# Fitting a minibinder to integration host factor subunit beta

A surface that mixes oily and charged side chains poses two problems at once: a binder must cover the hydrocarbon closely while leaving the charges with water or a partner. The site on integration host factor subunit beta from a Marinimicrobia bacterium was such a surface, with leucines and phenylalanines lying among arginine, lysine and glutamate.

Target sequence: MKKITYTRKDITRRASYRLHLTSDETKTLVDCFFDVIYEMIVEKKDKVHIEIRNFGTFDVIPTKRRQNARNPRTKEKVIIPSRRRVVFKPSKKIKNELYKKKIFN

Starting binder, a helical protein of 66 residues: MTQEEAREYLRNFLKTAPDRFKAELSFYLFFAFLFSEDEAREYVDRTTDNPELKKAAYAIIELINS

The predicted pose of the binder on its target:
């Protein structure tokens, strides 16, 4: 089964074709969009929810962390920093398209 | 607005606009791909009263749907 990988460069090129702009001109907007999404995801908040209609949601939520961890030599409590993870959930519009019957099945 | 006018306006906006307006415009680009033309225009109208930003967003919507 072949894997197809698209990069930010591919996104920019396809957007530039749709906009009738050069790739360099389009890159400014594409980079800015992802910079803003990055900033929202990494905000120092307990939880972040980003909702994008017709596309999906990003949820930044705490990961399960070990409690009661102790240094095995000293028995002192080890402070385990809070970690977060990002989860993407596609919209119903995308899910419906993915559930359509494949022609070659 | 013609396609050439839209491109020229957008080029000039990208050269001169503050970063916060470019950031907002980047979301209007993203939504122009996701929404119908009418929905995208309505979203812009609902979201900003700034005439320069609104015109830049309309330029994007025009270009994508032309």
């Amino acid at each position: 089964m072949k894997k197809i990988t698209y990069t930010r460069k591919d996104i920019t090129r396809r957007a530039s074709y749709r906009l009738h702009l050069t790739s360099d001109e389009t890159k400014t907007l594409v980079d800015c969009f992802f910079d803003v999404i990055y900033e929202m995801i990494v905000e120092k908040k307990d939880k972040v929810h980003i909702e994008i209609r017709n596309f999906g949601t990003f949820d930044v939520i705490p990961t399960k962390r070990r409690q009661n961890a102790r240094n095995p030599r000293t028995k002192e409590k080890v402070i385990i920093p809070s970690r977060r993870r990002v989860v993407f959930k596609p919209s119903k519009k995308i899910k419906n398209e993915l559930y359509k019957k494949k022609i070659f099945n | 607005m013609t396609q050439e006018e839209a491109r020229e306006y957008l080029r000039n906006f990208l050269k001169t606009a503050p970063d916060r307006f470019k950031a907002e415009l980047s979301f209007y680009l993203f939504f122009a791909f996701l929404f119908s033309e009418d929905e995208a225009r309505e979203y812009v109208d609902r979201t900003t009263d700034n005439p320069e930003l609104k015109k830049a967003a309309y330029a994007i919507i025009e270009l994508i749907n032309s």

All structures and binding outcomes were computed, and none was measured. Each design was compared with the parent sequence, the best one up to that point.

## Phe30Met + Leu63Tyr

Binder Phe30, in helix 2, lay against target Phe33, Ile52 and Phe55, while Leu63, in helix 4, touched target Leu19. The variant was predicted to bind much worse. It had no reliable docked arrangement, so neither mutation could be singled out.

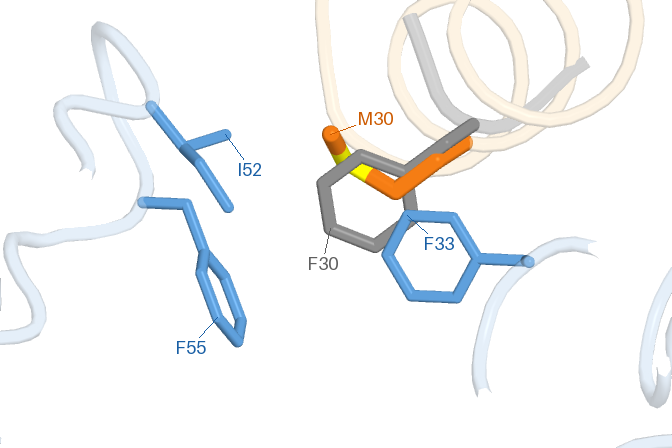
Phe30Met beside target Phe33, Ile52 and Phe55, with the old side chain gray, the new one orange and the target's residues blue. Dashes in these pictures mark polar contacts in a single prediction; only those that persist from model to model count as bonds in the text.

## Arg11Lys

Binder Arg11, in helix 1, touched target Leu21 and formed a salt bridge with target Glu25. Carrying lysine, the binder roughly matched the parent sequence in predicted affinity. Lys11 kept both neighbors but lost the bridge, which may have mattered little or been offset by new contacts with target His20. Arginine stayed.

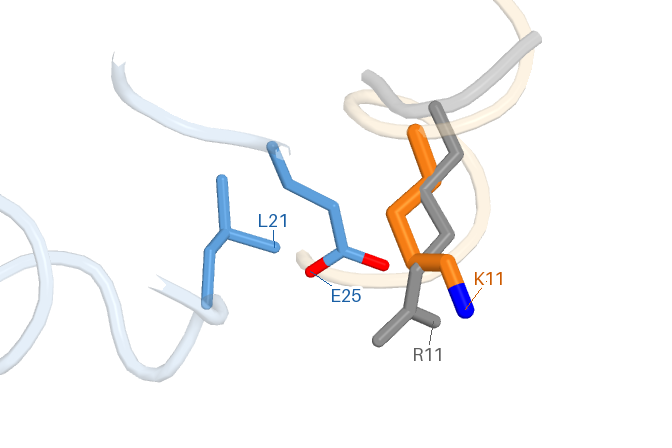
Arg11Lys beside target Leu21 and Glu25.

## Arg7Lys + Phe30Val

Binder Arg7, in helix 1, rested against target His20 and Leu21, and Phe30 met target Phe33, Ile52 and Phe55. With both mutations, the binder was expected to outbind the parent sequence, and it became the new parent. Lys7 kept only His20 and Val30 only Phe33, while binder Leu63 gained target His20. Smaller side chains may have let the helices settle better, though neither mutation was tested alone.

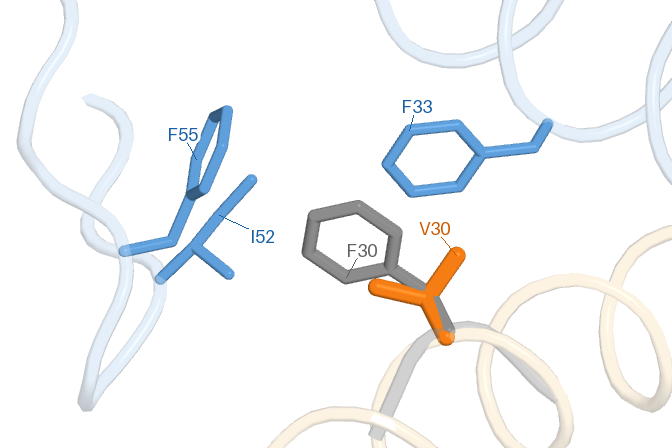
Phe30Val beside target Phe33, Ile52 and Phe55.

## Lys22Met + Leu34Tyr

In helix 2, binder Lys22 grazed target Thr28, Leu29 and Cys32, while Leu34 touched target Phe55 and made a backbone hydrogen bond to target Asn54. The prediction was a loss in affinity. Met22 pressed closer to its neighbors, and Tyr34 lay against Asn54 and Phe55, its backbone now bonding to target Lys93. Binder Ser26 lost its hydrogen bond to the backbone of target Phe33, perhaps reflecting a shifted helix.

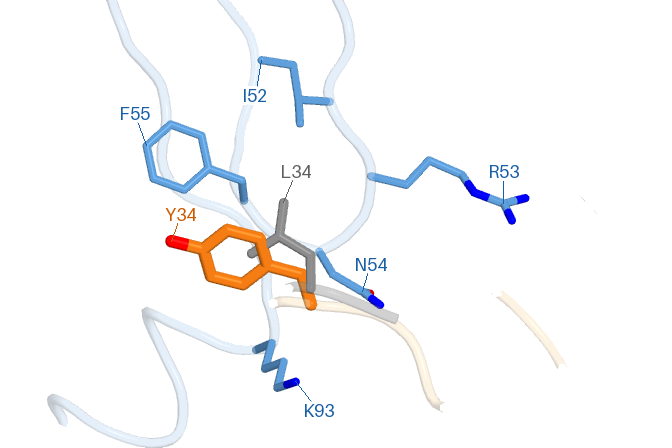
Leu34Tyr among target Ile52, Arg53, Asn54, Phe55 and Lys93.

## Val30Ile + Phe33Ala + Phe35Tyr + Leu63Asn

Binder Val30 touched target Phe33, and the binder's own Phe33, in helix 2, covered target Ala15 and Arg18. Loop residue Phe35 met target Arg53, and Leu63 met target Leu19 and His20. Together the mutations seemed strongly unfavorable to predicted binding. Ile30 and Tyr35 kept their partners and Asn63 added hydrogen bonds, but Ala33 scarcely reached Arg18. Lost hydrophobic cover was one possible cause.

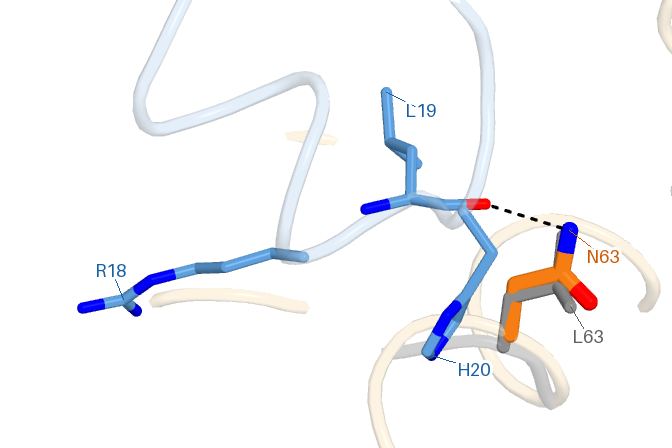
Leu63Asn beside target Arg18, Leu19 and His20.

## Ala6Lys + Val30Phe + Phe33Lys + Ile64Met

Binder Ala6, in helix 1, had no lasting contact. Val30 touched target Phe33, binder Phe33 covered target Ala15 and Arg18, and Ile64, in helix 4, met target Arg18 and Leu19. The variant was modelled as binding far worse, with no dependable placement. Repulsion between Lys33 and target Arg18 may have contributed.

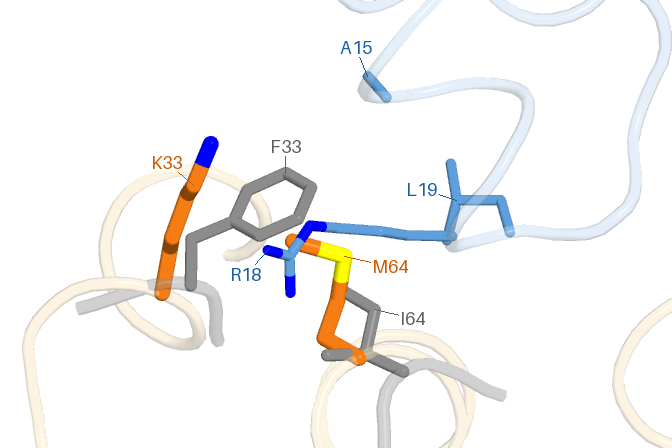
Ile64Met and Phe33Lys near target Ala15, Arg18 and Leu19.

## Arg11Trp + Phe31Tyr + Phe33Gln + Leu34Trp

Binder Arg11 paired with target Glu25. Along helix 2, Phe31 brushed target Ile52, Phe33 covered target Ala15 and Arg18, and Leu34 met target Asn54 and Phe55. The computed interaction was much weaker than that of the parent sequence. No credible complex emerged, leaving added bulk, lost charge and a polar residue at 33 all as possible causes.

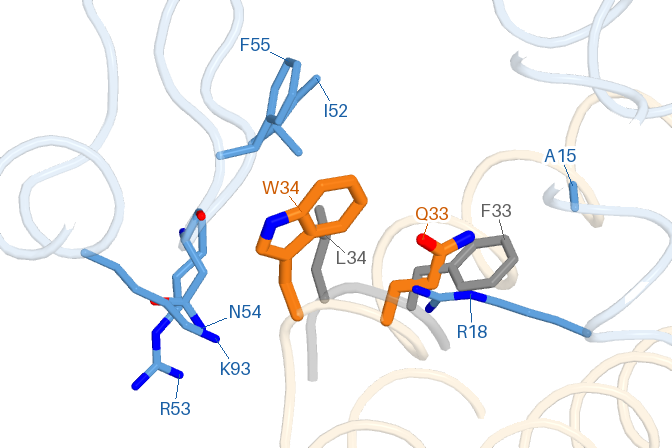
Leu34Trp and Phe33Gln with target Ala15, Arg18, Asn54 and Phe55.

## Gln3Met + Phe27Tyr

Binder Gln3, in helix 1, made no persistent contact, whereas Phe27, in helix 2, nestled against target Phe33, Val36 and Ile37. With this pair, the binder was expected to underperform the parent sequence. Met3 reached target His20, but Tyr27 only skimmed target Phe33 and Glu51. Its hydroxyl was probably hard to accommodate in such a nonpolar patch.

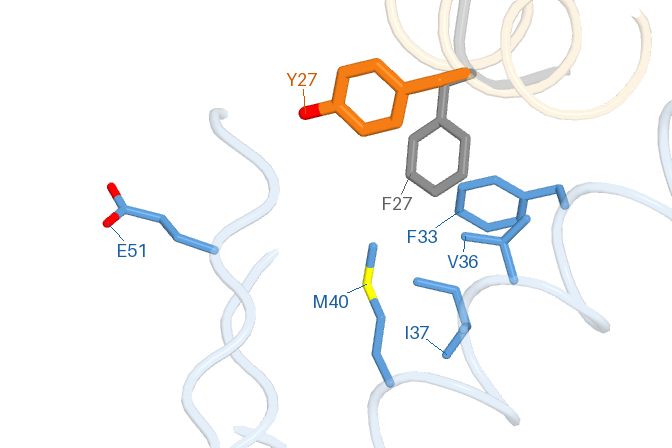
Phe27Tyr among target Phe33, Val36, Ile37, Met40 and Glu51.

## Val30Ile

Binder Val30 sat against target Phe33. The result was a large loss in predicted affinity. Ile30 touched the same ring, so the contacts offered no explanation. Size alone was not the answer either, since the starting binder had docked with phenylalanine here. This mutation could, however, have accounted for much of the loss in the earlier design containing it.

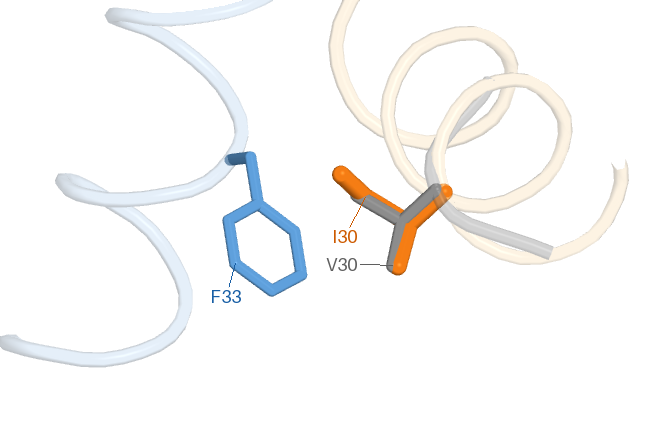
Val30Ile beside target Phe33.

## Leu29Glu + Leu63Ala

Binder Leu29, in helix 2, touched target Leu19 and Leu29, and binder Leu63 touched target Leu19 and His20. The pair appeared highly unfavorable to modelled binding. The binder found no convincing position, plausibly because one mutation put a charge among leucines while the other removed hydrocarbon nearby.

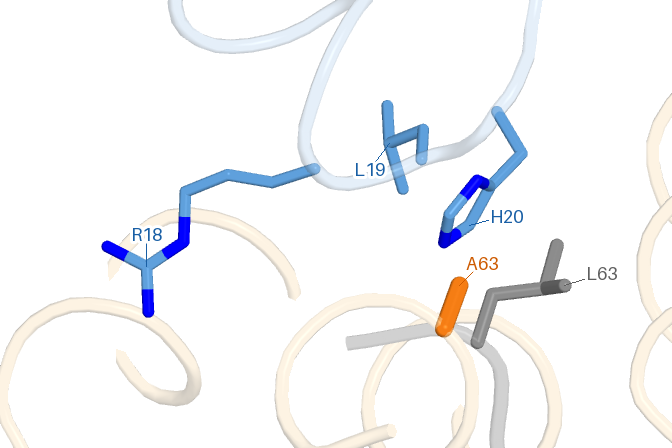
Leu63Ala beside target Arg18, Leu19 and His20.

## Phe33Gln + Glu39Asp

Binder Phe33 covered target Ala15 and Arg18, and Glu39, in helix 3, lightly touched target Arg53. The variant was predicted to bind far worse. Asp39 formed a salt bridge with Arg53, but Gln33 kept only Arg18, and binder Leu34 lost target Phe55. An ion pair apparently could not repay the lost nonpolar contact.

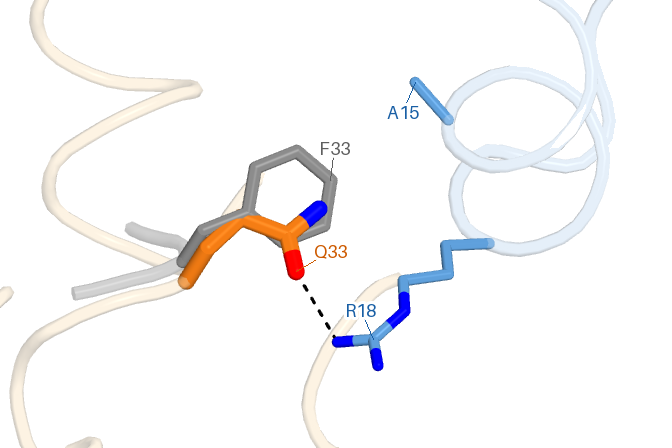
Phe33Gln beside target Ala15 and Arg18.

## Lys7Leu + Val30Trp + Phe35Asp + Ile64Glu

Binder Lys7 touched target His20, Val30 target Phe33, Phe35 target Arg53, and Ile64 target Arg18 and Leu19. Carrying these mutations, the binder formed a much weaker predicted interaction. Leu7 added target Leu21, Trp30 stayed on Phe33, and Asp35 and Glu64 made salt bridges with Arg53 and Arg18, respectively. However, binder positions 60 and 64 both lost target Leu19, and Ser26 lost its hydrogen bond, changes that may have outweighed the new ion pairs.

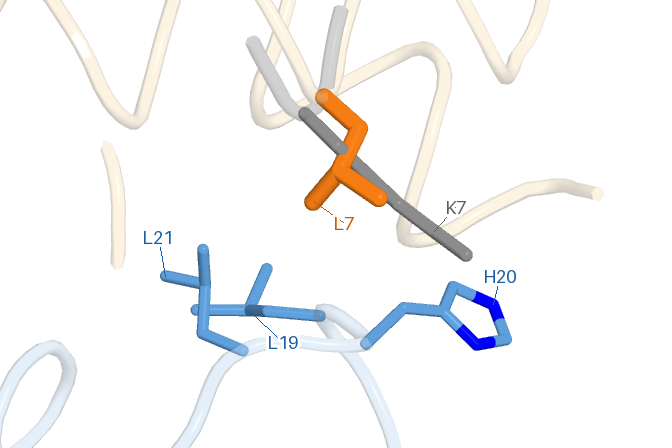
Lys7Leu beside target Leu19, His20 and Leu21.

## Ile60Val

Binder Ile60, in helix 4, leaned against target Leu19. With valine there, the binder was expected to fall behind the parent sequence. Val60 still reached Leu19, and the backbone of binder Leu34 gained a hydrogen bond to target Lys93. The shorter side chain presumably covered the leucine less snugly.

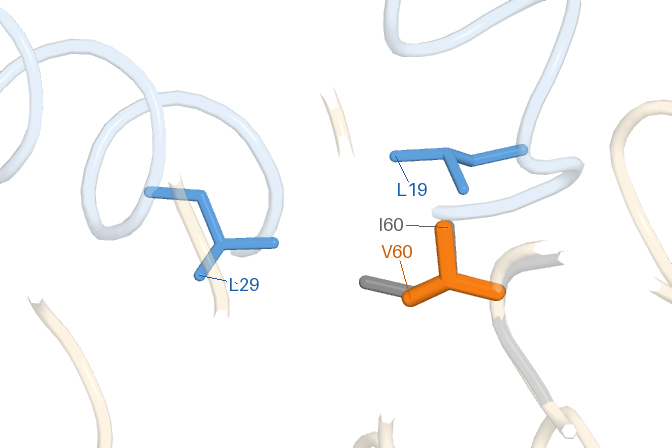
Ile60Val near target Leu19 and Leu29.

## Lys22Arg + Leu34Tyr

Binder Lys22 lay at the edge of target Thr28, Leu29 and Cys32, and Leu34 met target Asn54 and Phe55. Computed affinity fell steeply, and no trustworthy binding mode remained. Both designs containing Tyr34 had lost ground, casting suspicion on its ring, but both had also altered position 22.

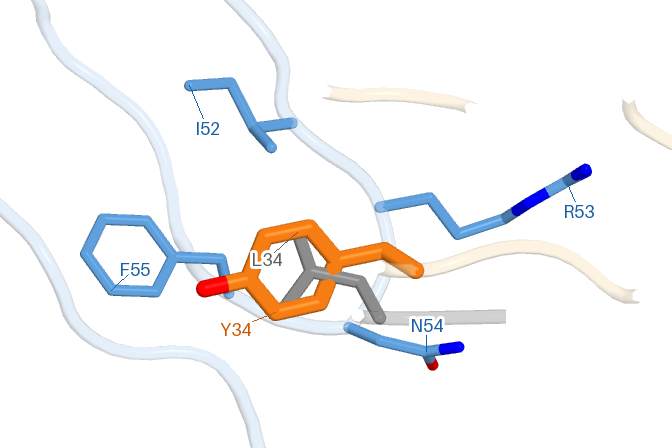
Leu34Tyr among target Ile52, Arg53, Asn54 and Phe55.

## Leu25Pro

Binder Leu25, in helix 2, touched target Leu29. Proline seemed severely unfavorable to predicted binding, and the complex could not be modelled with confidence. Lacking a backbone amide hydrogen, proline probably distorted the helix that carried much of the interface.

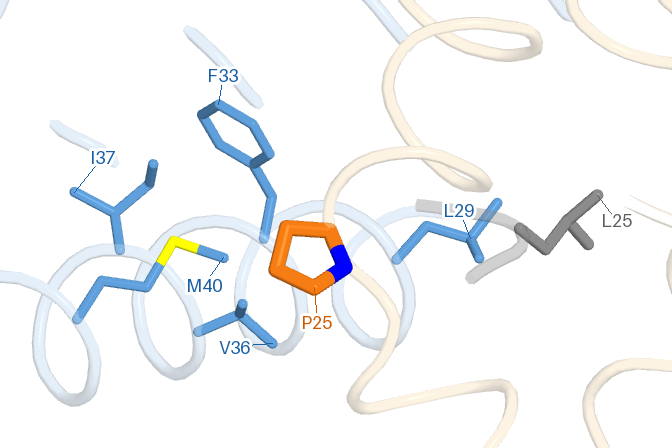
Leu25Pro, laid onto the parent's pose, near target Leu29, Phe33 and Val36.

## Asp19Gln

Binder Asp19, in helix 2, had no consistent target contact. The variant was predicted to bind better and became the parent sequence. Gln19 just reached target Cys32, which explained little. Removing a charge near the interface, or glutamine's greater helix propensity, may have helped.

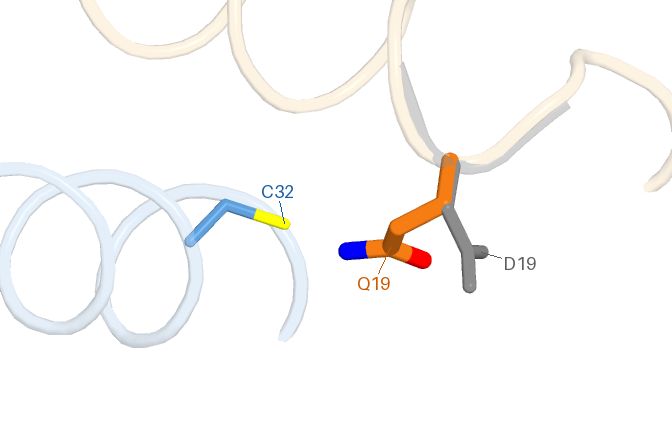
Asp19Gln near target Cys32.

## Leu14Ile + Ala23Ile + Phe33Leu + Phe35Met

Binder Leu14, in helix 1, touched target Leu29, and Ala23, in helix 2, grazed target Cys32 and Val36. Binder Phe33 covered target Ala15 and Arg18, and Phe35 met target Arg53. The predicted interaction was stronger than that of the parent sequence, and the mutations were kept. Ile14 added target Thr28 and Ile23 sat firmly against Val36. Leu33 kept only Arg18, Met35 brushed target Arg53 and Asn54, and binder Ser26 lost its hydrogen bond. Fuller aliphatic packing may have driven the gain, but no mutation was isolated.

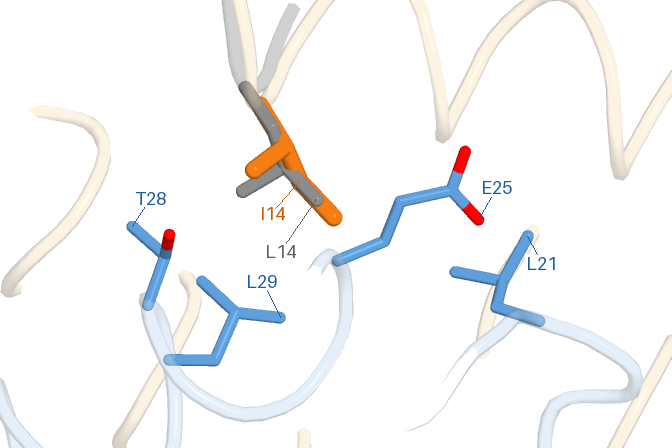
Leu14Ile among target Leu21, Glu25, Thr28 and Leu29.

## The resulting binder

This last design was the best overall, with a confidently modelled interface and predicted binding far better than at the start. It carried Arg7Lys + Leu14Ile + Asp19Gln + Ala23Ile + Phe30Val + Phe33Leu + Phe35Met.

Final sequence: MTQEEAKEYLRNFIKTAPQRFKIELSFYLVFALLMSEDEAREYVDRTTDNPELKKAAYAIIELINS

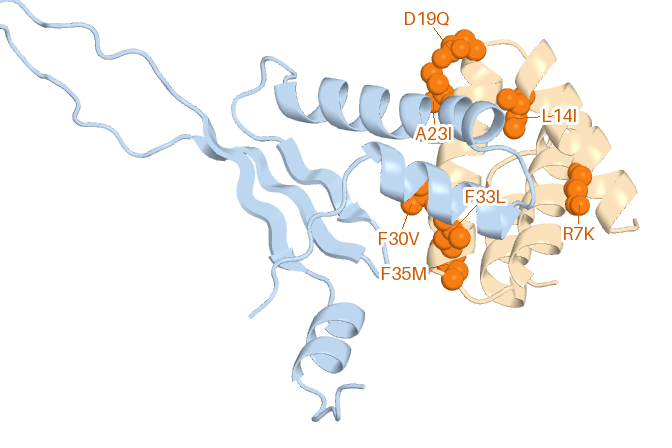
The final complex, with the target pale blue, the binder pale orange and side chains that differ from the start as orange spheres.

## What the target asked of a binder

The predictions favored an intact helix 2 presenting a mostly nonpolar face. Binder Ile23, Phe27 and Val30 covered target Phe33, Val36 and Ile37, with small Ser26 alongside and Leu34 against target Phe55. Binder Ile14, Leu25 and Leu29 surrounded target Leu29, while binder Leu29, Ile60, Leu63 and Ile64 enclosed target Leu19. Position 33 appeared to need a sizable hydrophobe against target Arg18, and position 19 did better with glutamine than aspartate.

At the rim, binder Arg11 and Glu39 paired with target Glu25 and Arg53, but added salt bridges never rescued a design that gave up nonpolar contact. The clearest mutations to avoid were proline at 25, isoleucine at 30 and valine at 60. Less certainly, because they came with other mutations, the predictions disfavored tyrosine at 27, large aromatics at 34, and polar or charged residues at 29, 33, 63 and 64.